# Tuning a minibinder against Protein yippee-like, swap by swap

The surface that this binder covered on Protein yippee-like was built around two exposed strands and their neighbouring loops, with a short helix to one side. It offered a cluster of leucine and valine side chains, open backbone edges for hydrogen bonding, and charged residues around the rim.

Target sequence: MCVAQVLTAHLLPPWQALGSLCSPWAAPRVGPLPPAPAMVRISKPKTFQAYLDDCHRRYSCAHCRAHLANHDDLISKSFQGSQGRAYLFNSVVNVGCGPAEERVLLTGLHAVADIHCENCKTTLGWKYEQAFESSQKYKEGKYIIELNHMIKDNGWD

Starting minibinder, 93 residues: GQGGEPEDKKELLEFFRKFFGDEKVERILRKIKKREKGGKKFNFVFEFDTEEMEKAFRKMSRKKKKEFLEFLKEQDNPMLNKLYKRLRKIFLQ

Predicted starting complex, target first:
Amino acid sequence: MCVAQVLTAHLLPPWQALGSLCSPWAAPRVGPLPPAPAMVRISKPKTFQAYLDDCHRRYSCAHCRAHLANHDDLISKSFQGSQGRAYLFNSVVNVGCGPAEERVLLTGLHAVADIHCENCKTTLGWKYEQAFESSQKYKEGKYIIELNHMIKDNGWD
Amino acid sequence: GQGGEPEDKKELLEFFRKFFGDEKVERILRKIKKREKGGKKFNFVFEFDTEEMEKAFRKMSRKKKKEFLEFLKEQDNPMLNKLYKRLRKIFLQ
């Protein structure tokens, strides 16, 4: 979802509905939904919360195809985790976080939370909640997704 | 996976000592020991930025580069073997 929609959500009544598509502004749905039972001409139902349909290059969950990240939010391709190569992203969608835990990484003590696909619950990687070494502070708030859990599914030529 | 197995602790600490030196490792171990007295347990996990490792390697003395490459070569760990191959190419340039 685009940054402009997030900013609009911050300027409107404060109850937060959802992240990108989960913001409070999602309340102005395009009018009343069709009656719940047995509708045949309803647009395709959502399978996950946020869609990155406007993104030129997109990463999606390898297991369920939920959208995960815009390539424009990619910070680094050079990370290595225990399961293989991993990408560092500035932001992601459709991702839930587990509890933050302190772990000793090669670069020092960090507080990290495992992350999972919100749609299929597959473990994807982790989020850096805190880095206790000053040289590592650039990772705070950023997301690692391991390559084995992603596919490239839009705009990749 | 989550890594953090007991074997990873030994390998990670040996890597860390060779790469950053004993003083930095001792500072980190003191922080860990202090938190363990407060009841915390820690997983040890191999995670790193390969480009950061390459930059640090380039700044090492030639003697330390050789020592570090020999250390990596001796490890029975596929991730460290891949790192060994990348750093060896840099050393031979």
């Amino acid at each position: 979802m685009c940054v402009a929609q997030v900013l609009t959500a911050h300027l409107l009544p404060p109850w937060q509905a959802l992240g990108s598509l989960c913001s409070p502004w999602a309340a102005p749905r395009v009018g009343p939904l069709p009656p719940a039972p047995a509708m045949v001409r309803i647009s395709k139902p959502k399978t996950f919360q946020a869609y990155l349909d406007d993104c030129h290059r997109r990463y999606s969950c390898a297991h369920c195809r939920a959208h995960l990240a815009n390539h424009d939010d990619l910070i680094s391709k050079s990370f290595q985790g225990s399961q293989g190569r991993a990408y560092l992203f500035n932001s992601v969608v459709n991702v839930g976080c587990g509890p933050a835990e302190e772990r000793v990484l090669l670069t020092g003590l960090h507080a990290v939370a495992d992350i999972h696909c919100e749609n299929c619950k597959t473990t994807l990687g982790w989020k850096y909640e805190q880095a206790f070494e000053s040289s590592q502070k650039y990772k705070e708030g950023k997301y690692i997704i391991e390559l084995n859990h992603m596919i490239k599914d839009n705009g990749w030529d | 996976g989550q890594g953090g197995e007991p074997e990873d602790k030994k390998e990670l600490l040996e890597f860390f000592r060779k790469f950053f030196g004993d003083e930095k490792v001792e500072r980190i171990l003191r922080k860990i020991k202090k938190r363990e007295k407060g009841g915390k347990k820690f997983n040890f996990v191999f995670e790193f930025d390969t480009e950061e490792m390459e930059k640090a390697f380039r700044k090492m003395s030639r003697k330390k580069k050789k020592e570090f490459l020999e250390f990596l070569k001796e490890q029975d760990n596929p991730m460290l073997n891949k790192l060994y191959k990348r750093l060896r190419k840099i050393f031979l340039q």

Every structure and binding effect described here was computed, and none was measured.

In the starting model, binder residues 42 to 50 ran across the site, making backbone hydrogen bonds to the target's V104, Q80 and S78. The binder's first helix rested on target L106, while its second faced target E102 and E133. Each round was built on the best design so far, the working design, and compared with it.

## Round 1: K31Y/R35M/F42L/D49E

Variant K31Y/R35M/F42L/D49E, modelled against the target, showed a loss in affinity. In the binder's second helix, K31 and R35 had formed salt bridges with target E133 and E102, respectively. Y31 lay against target E102, V104 and L109 instead, and M35 found no lasting partner.

In the binder's loop, L42 lost the contacts F42 had made with those same three residues. E49 stayed against target F79 but dropped the hydrogen bond to S78. With so much removed at once, no single swap could be blamed, and the starting sequence remained the working design.

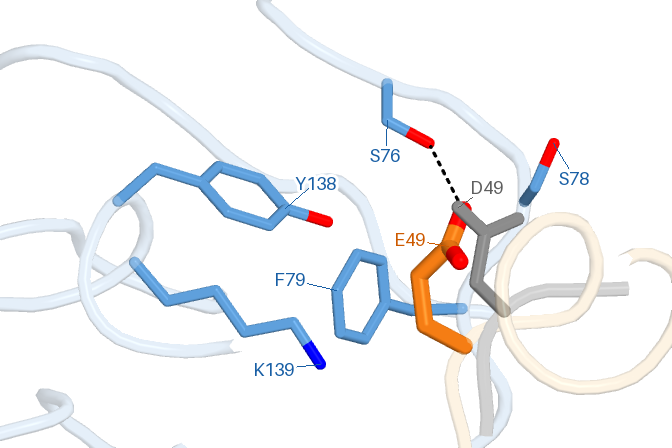
D49E near target S76, S78, F79, Y138 and K139, with the old side chain in gray, the new one in orange and target residues in blue. Each close-up shows one of several predicted models, with close polar atoms joined by dashes; only those that persist from model to model count as bonds in the text.

## Round 2: F48Y

For the F48Y variant, the interface was predicted to bind about as well as before. Like the phenylalanine, this loop tyrosine sat against target Q80 and L106 and kept the backbone hydrogen bond to Q80. The ring seemed to do the work, since the added hydroxyl found no partner on the target. F48 stayed.

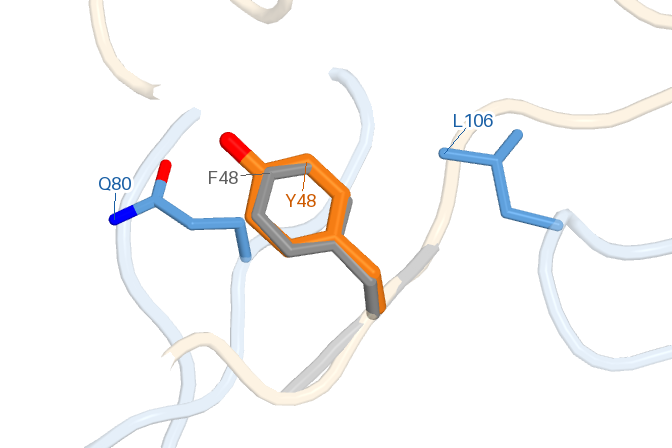
F48Y beside target Q80 and L106.

## Round 3: F48R

Here's my read on F48R: probably a large loss in predicted affinity. The variant had no reliable placement on the target, so there were no new contacts to inspect. Since phenylalanine and tyrosine both worked here, a flexible, charged side chain was likely a poor substitute for a ring against target L106. The swap was discarded.

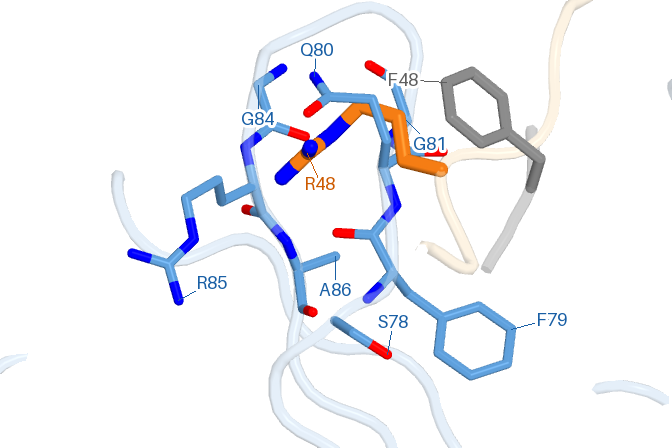
F48R, with the variant overlaid on the earlier design's pose, near target F79, Q80, G81 and R85.

## Round 4: E47N

With E47N, the predicted affinity of the binder fell sharply. Binder E47, in the same loop, had touched target L105, W126 and Y128 and hydrogen-bonded to Y128. The variant could not be placed with any confidence. The shorter asparagine may have given up contacts that this particular design relied on, though without a pose that remained a guess. E47 stayed.

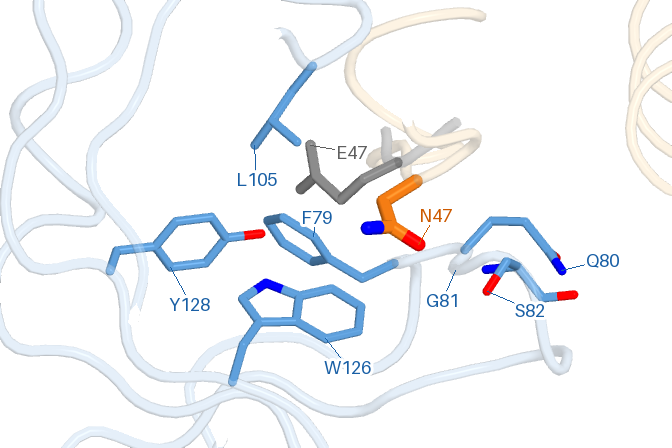
E47N, with the variant overlaid on the earlier design's pose, near target L105, W126 and Y128.

## Round 5: K24R/K31R/V45E/T50Y

Variant K24R/K31R/V45E/T50Y came out with a predicted gain in affinity. In the binder's second helix, K24 had only grazed target E133, whereas R24 formed a salt bridge with it, as did the unchanged R27. R31 moved its salt bridge from E133 to E102 and lay against target L109 and F132.

In the loop, V45 had touched target L105. E45 instead paired with target R103, keeping the backbone bond to V104 and adding one to L106. At the start of the third helix, Y50 kept threonine's backbone-to-backbone bond with target S78 and reached Q80, both touching and hydrogen-bonding to it.

Better charge matching plausibly helped, although the swaps could not be credited separately. All four entered the working design.

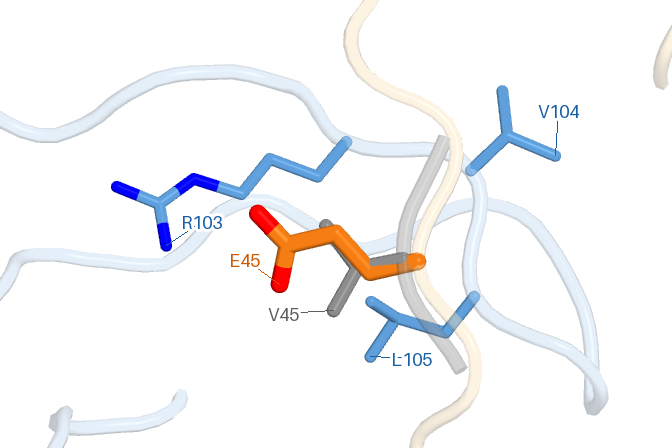
V45E alongside target R103, V104 and L105.

## Round 6: R24E/E45V

For the R24E/E45V variant, the interface was predicted to bind worse. E24 lost the salt bridge to target E133, as expected when an acid replaces its positive partner. Returning to V45 removed the salt bridge to target R103 and the backbone bond to L106, leaving the one to V104. This suggested that at least one of the two charge pairs mattered, and the working design kept both.

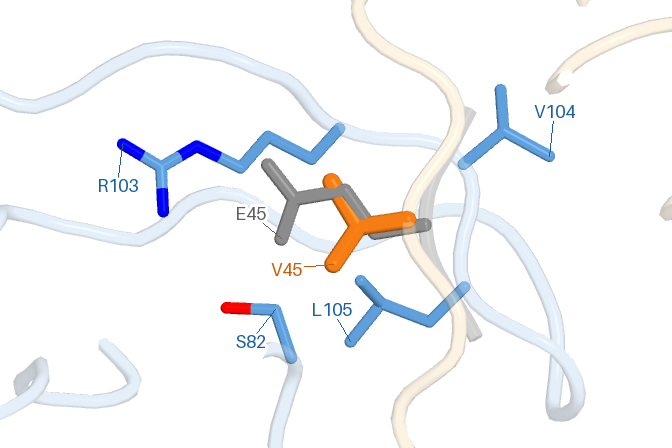
E45V near target S82, R103, V104 and L105.

## Round 7: K40H/F44M/E45S/E47S

Here's my read on K40H/F44M/E45S/E47S: probably a steep drop in predicted affinity. Among these loop swaps, H40 sat closer against target E102 than the lysine had, and M44 touched V104 as the phenylalanine had.

The serines changed more. S45 lost the pairing with target R103. In the working design, E47 had contacted target F79, L105, W126 and Y128 and formed a salt bridge with K139. S47 kept only W126 of these, while bonding to the backbone of Q80 and L106. Shortening both glutamates together may have been the cost, but neither was isolated. Nothing was carried forward.

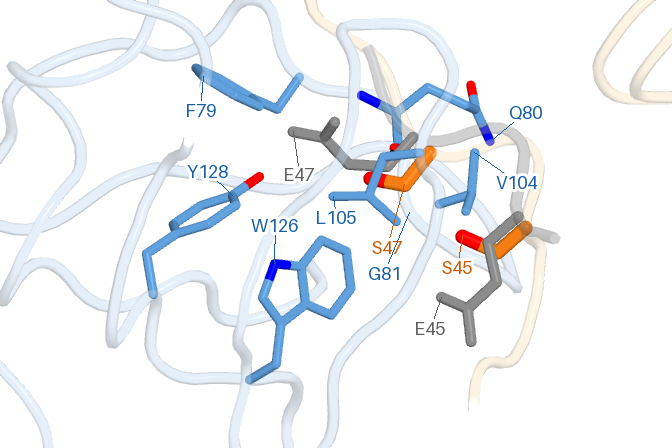
E47S and E45S among target F79, Q80, V104, L105, W126 and Y128.

## Round 8: E52V

With E52V, the computed affinity for the target fell. From the binder's third helix, E52 had hydrogen-bonded to Q136 and Y138 on the target's short helix. Valine, whose side chain cannot hydrogen-bond, only brushed Y138. This lone swap suggested that the spot favored a long polar side chain, and E52 stayed.

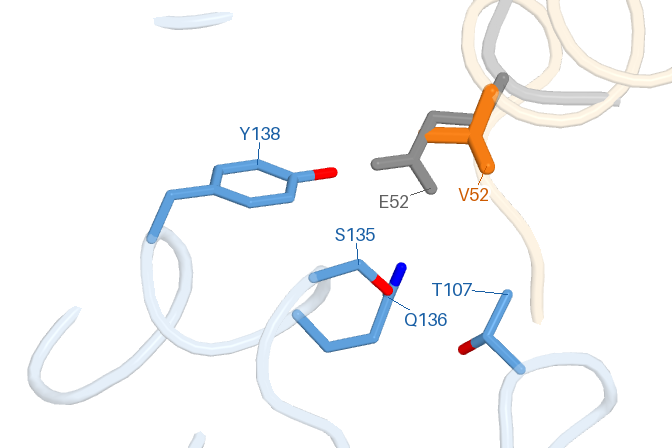
E52V facing target S135, Q136 and Y138.

## Round 9: E51P/M79R

Variant E51P/M79R showed a large predicted loss in affinity. P51 touched target S78 just as the glutamate had. In the binder's fifth helix, M79 had rested on target Q80, while R79 shifted to S82. Binder K82 also came close to target R85, a meeting of like charges, and binder I32 lost target V104.

Repulsion may have contributed, or proline may have strained the third helix, but the contacts did not clearly account for so large a drop. Both swaps were left behind.

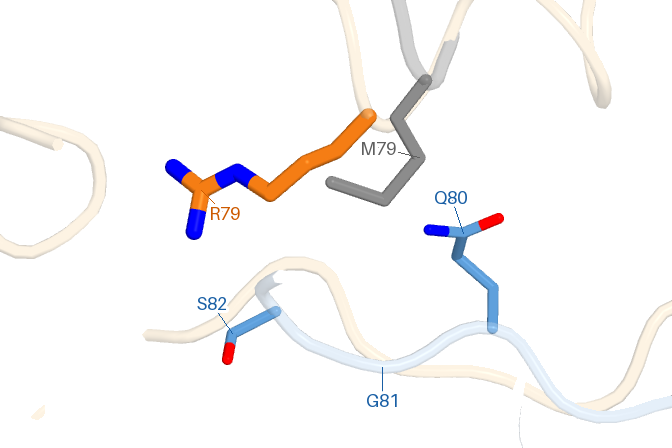
M79R beside target Q80, G81 and S82.

## Round 10: E47L/Y50F

For the E47L/Y50F variant, the modelled interface bound much worse. L47 lay against target G81, L105 and W126, without the glutamate's hydrogen bond to Y128 or salt bridge to K139. F50 preserved tyrosine's packing on target S78 and Q80 but lost its hydrogen bond to Q80. Both swaps removed polar groups, so hydrophobic contact alone seemed insufficient at one or both positions. The working design was unchanged.

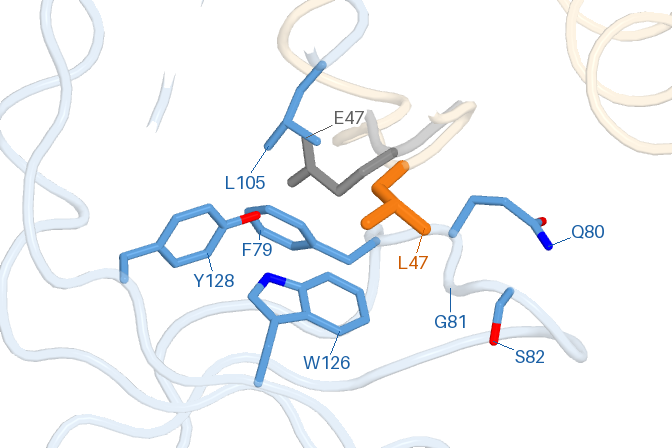
E47L among target G81, L105, W126 and Y128.

## Round 11: F15M/E45R/F46W/Y50E

Here's my read on F15M/E45R/F46W/Y50E: probably a loss in predicted affinity. In the binder's first helix, M15 gave up phenylalanine's faint contact with target L106, while in the loop W46 touched L106 as F46 had. E50 still hydrogen-bonded to target Q80 but no longer packed against S78.

R45 turned the salt bridge with target R103 into a pair of nearby positive charges, and the unchanged binder E47 slipped away from target F79 and Y128. The charge reversal was a natural suspect, though untested alone. None of the swaps was kept.

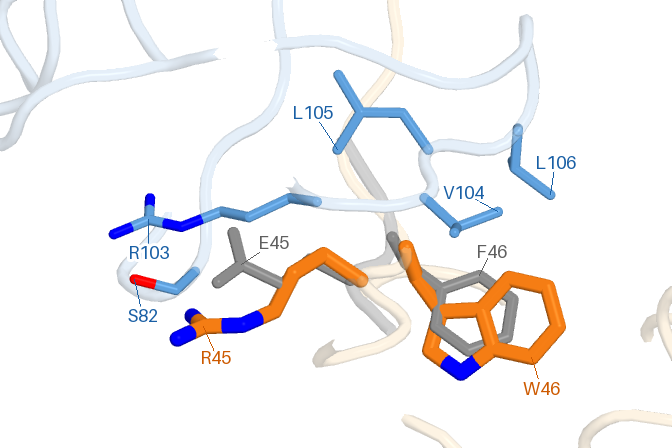
E45R and F46W near target R103, V104, L105 and L106.

## Round 12: F15W/R27A/N43Q/D49E

With F15W/R27A/N43Q/D49E, the predicted affinity went down. W15 made fuller contact with target L106, and Q43 preserved the backbone bond to V104. E49 traded the hydrogen bond to target S78 for bonds to S76 and Y138. In the binder's second helix, A27 lost arginine's salt bridge to target E133.

That loss may have outweighed the additions, although D49E had also appeared in the unsuccessful round 1 variant. The working design stayed as it was.

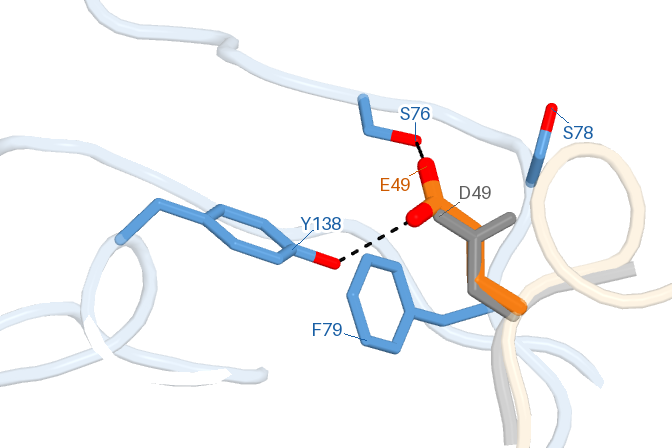
D49E among target S76, S78, F79 and Y138.

## Round 13: F42R

Variant F42R, modelled against the target, lost affinity. The loop phenylalanine had covered target E102, V104 and L109. Arginine only skimmed V104 and formed no salt bridge with E102. Leucine had also lost these contacts in round 1, which suggested that a broad ring fitted this patch better. F42 was retained.

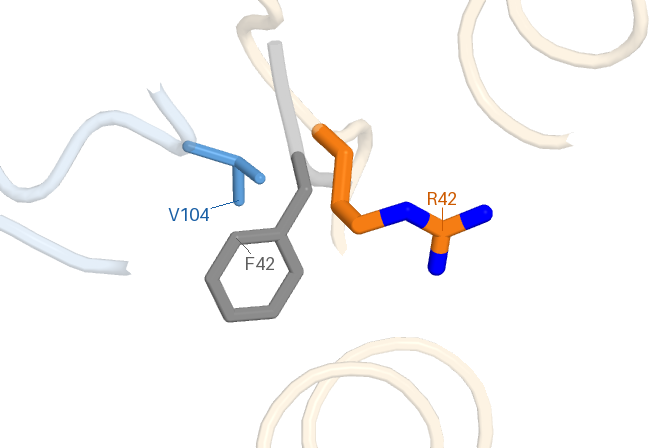
F42R near target V104, with the old binder overlaid on the new pose.

## Round 14: N43K

For the N43K variant, the interface was predicted to bind essentially as before. The backbone bond from this loop position to target V104 survived. The lysine gained a salt bridge with target E101 but also lay against the positively charged R103, so attraction and repulsion may have cancelled. N43 stayed.

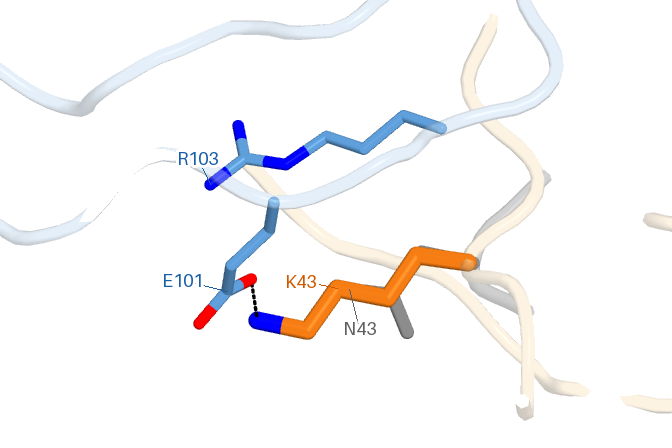
N43K near target E101 and R103.

## Round 15: F20Y/E47N

Here's my read on F20Y/E47N: probably a gain in predicted affinity. In the loop after the binder's first helix, F20 had hardly reached target L106, but Y20 hydrogen-bonded to its backbone. N47 gave up glutamate's contacts with target F79, L105, Y128 and K139, kept W126, and bonded to the backbone of S82. Meanwhile, binder L12 gained target V104 and L105, and binder F16 gained L105.

E47N alone had been strongly unfavorable in round 4. Here it came with Y20 and the round 5 swaps, which may have supplied enough other anchors to accommodate it. The result did not show that N47 itself helped. Both swaps joined the working design.

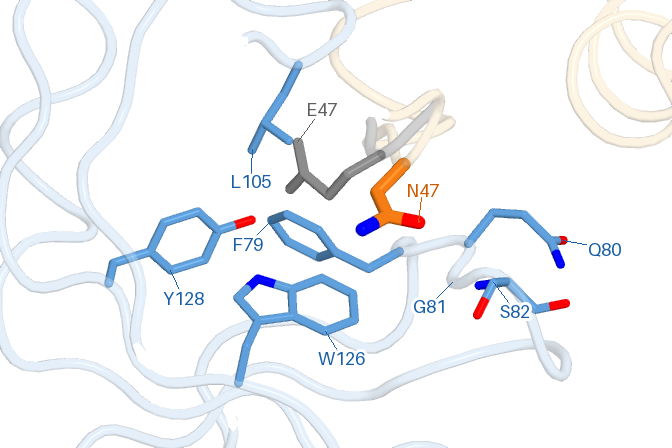
E47N near target G81, S82, L105, W126 and Y128.

## Round 16: D8K

With D8K, the predicted affinity of the binder rose. Neither aspartate nor lysine at this first-helix position made lasting contact with the target. Elsewhere, binder Y20 settled against target L106, I28 reached target G108, and R31 formed a salt bridge with target E133, while binder M53 lost L106. The effect was presumably indirect, and the contacts did not reveal its cause. The swap was kept.

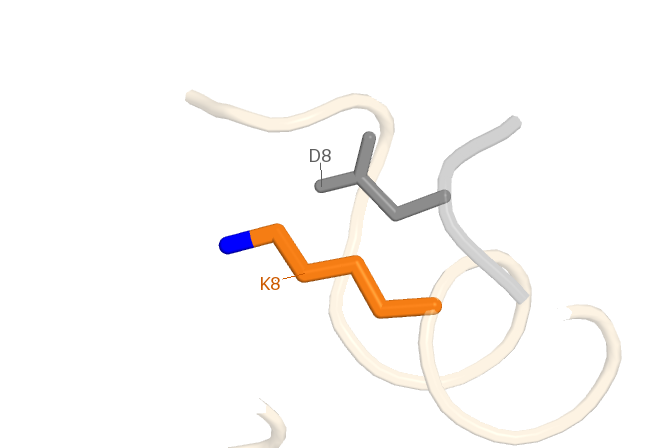
D8K, with no target residue close enough to be drawn.

## The final design

The best design overall carried D8K/F20Y/K24R/K31R/V45E/E47N/T50Y. It had a confidently modelled interface and was predicted to bind far better than the starting design.

Final sequence: GQGGEPEKKKELLEFFRKFYGDERVERILRRIKKREKGGKKFNFEFNFDYEEMEKAFRKMSRKKKKEFLEFLKEQDNPMLNKLYKRLRKIFLQ

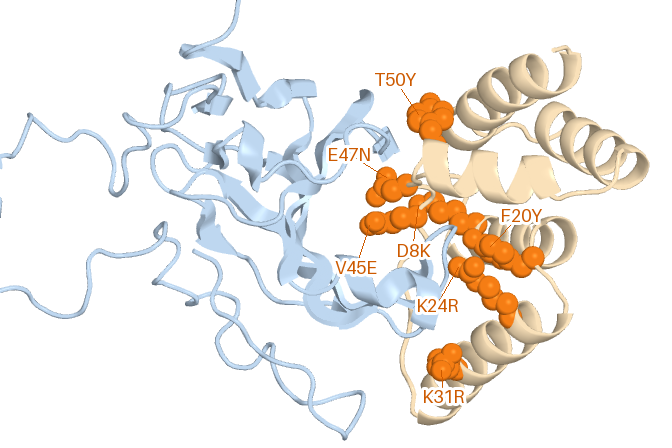
The final complex, with the target in pale blue, the binder in pale orange and side chains that differ from the start as orange spheres.

## What this target wants from a binder

The predictions favored a hydrophobic core over target V104, L105 and L106, supplied by binder L12, F16, F42, F44, F46 and F48. Aromatic rings at 42 and 48 had the clearest support, since arginine alone at either position lowered predicted affinity. Backbone bonds from binder 43 and 45 to target V104, 48 to Q80, and 50 to S78 lined up the loop and the start of the third helix.

Around that core, the models favored matched charges: arginines at binder 24, 27, 31 and 35 facing target E133 and E102, and a glutamate at 45 facing R103. They also favored E52 reaching the target's short helix, and tyrosines at 20 and 50 bonding to the L106 backbone and to Q80. Apart from E52, this evidence came from grouped swaps. Lysine at 8 was favored without touching the target.

The predictions argued against removing those salt bridges, replacing polar anchors with hydrophobic side chains, or putting positive charge near target R103 or R85. Position 47 depended on its surroundings: serine and leucine appeared only in variants with large predicted losses, and asparagine was tolerated only once other contacts had been added.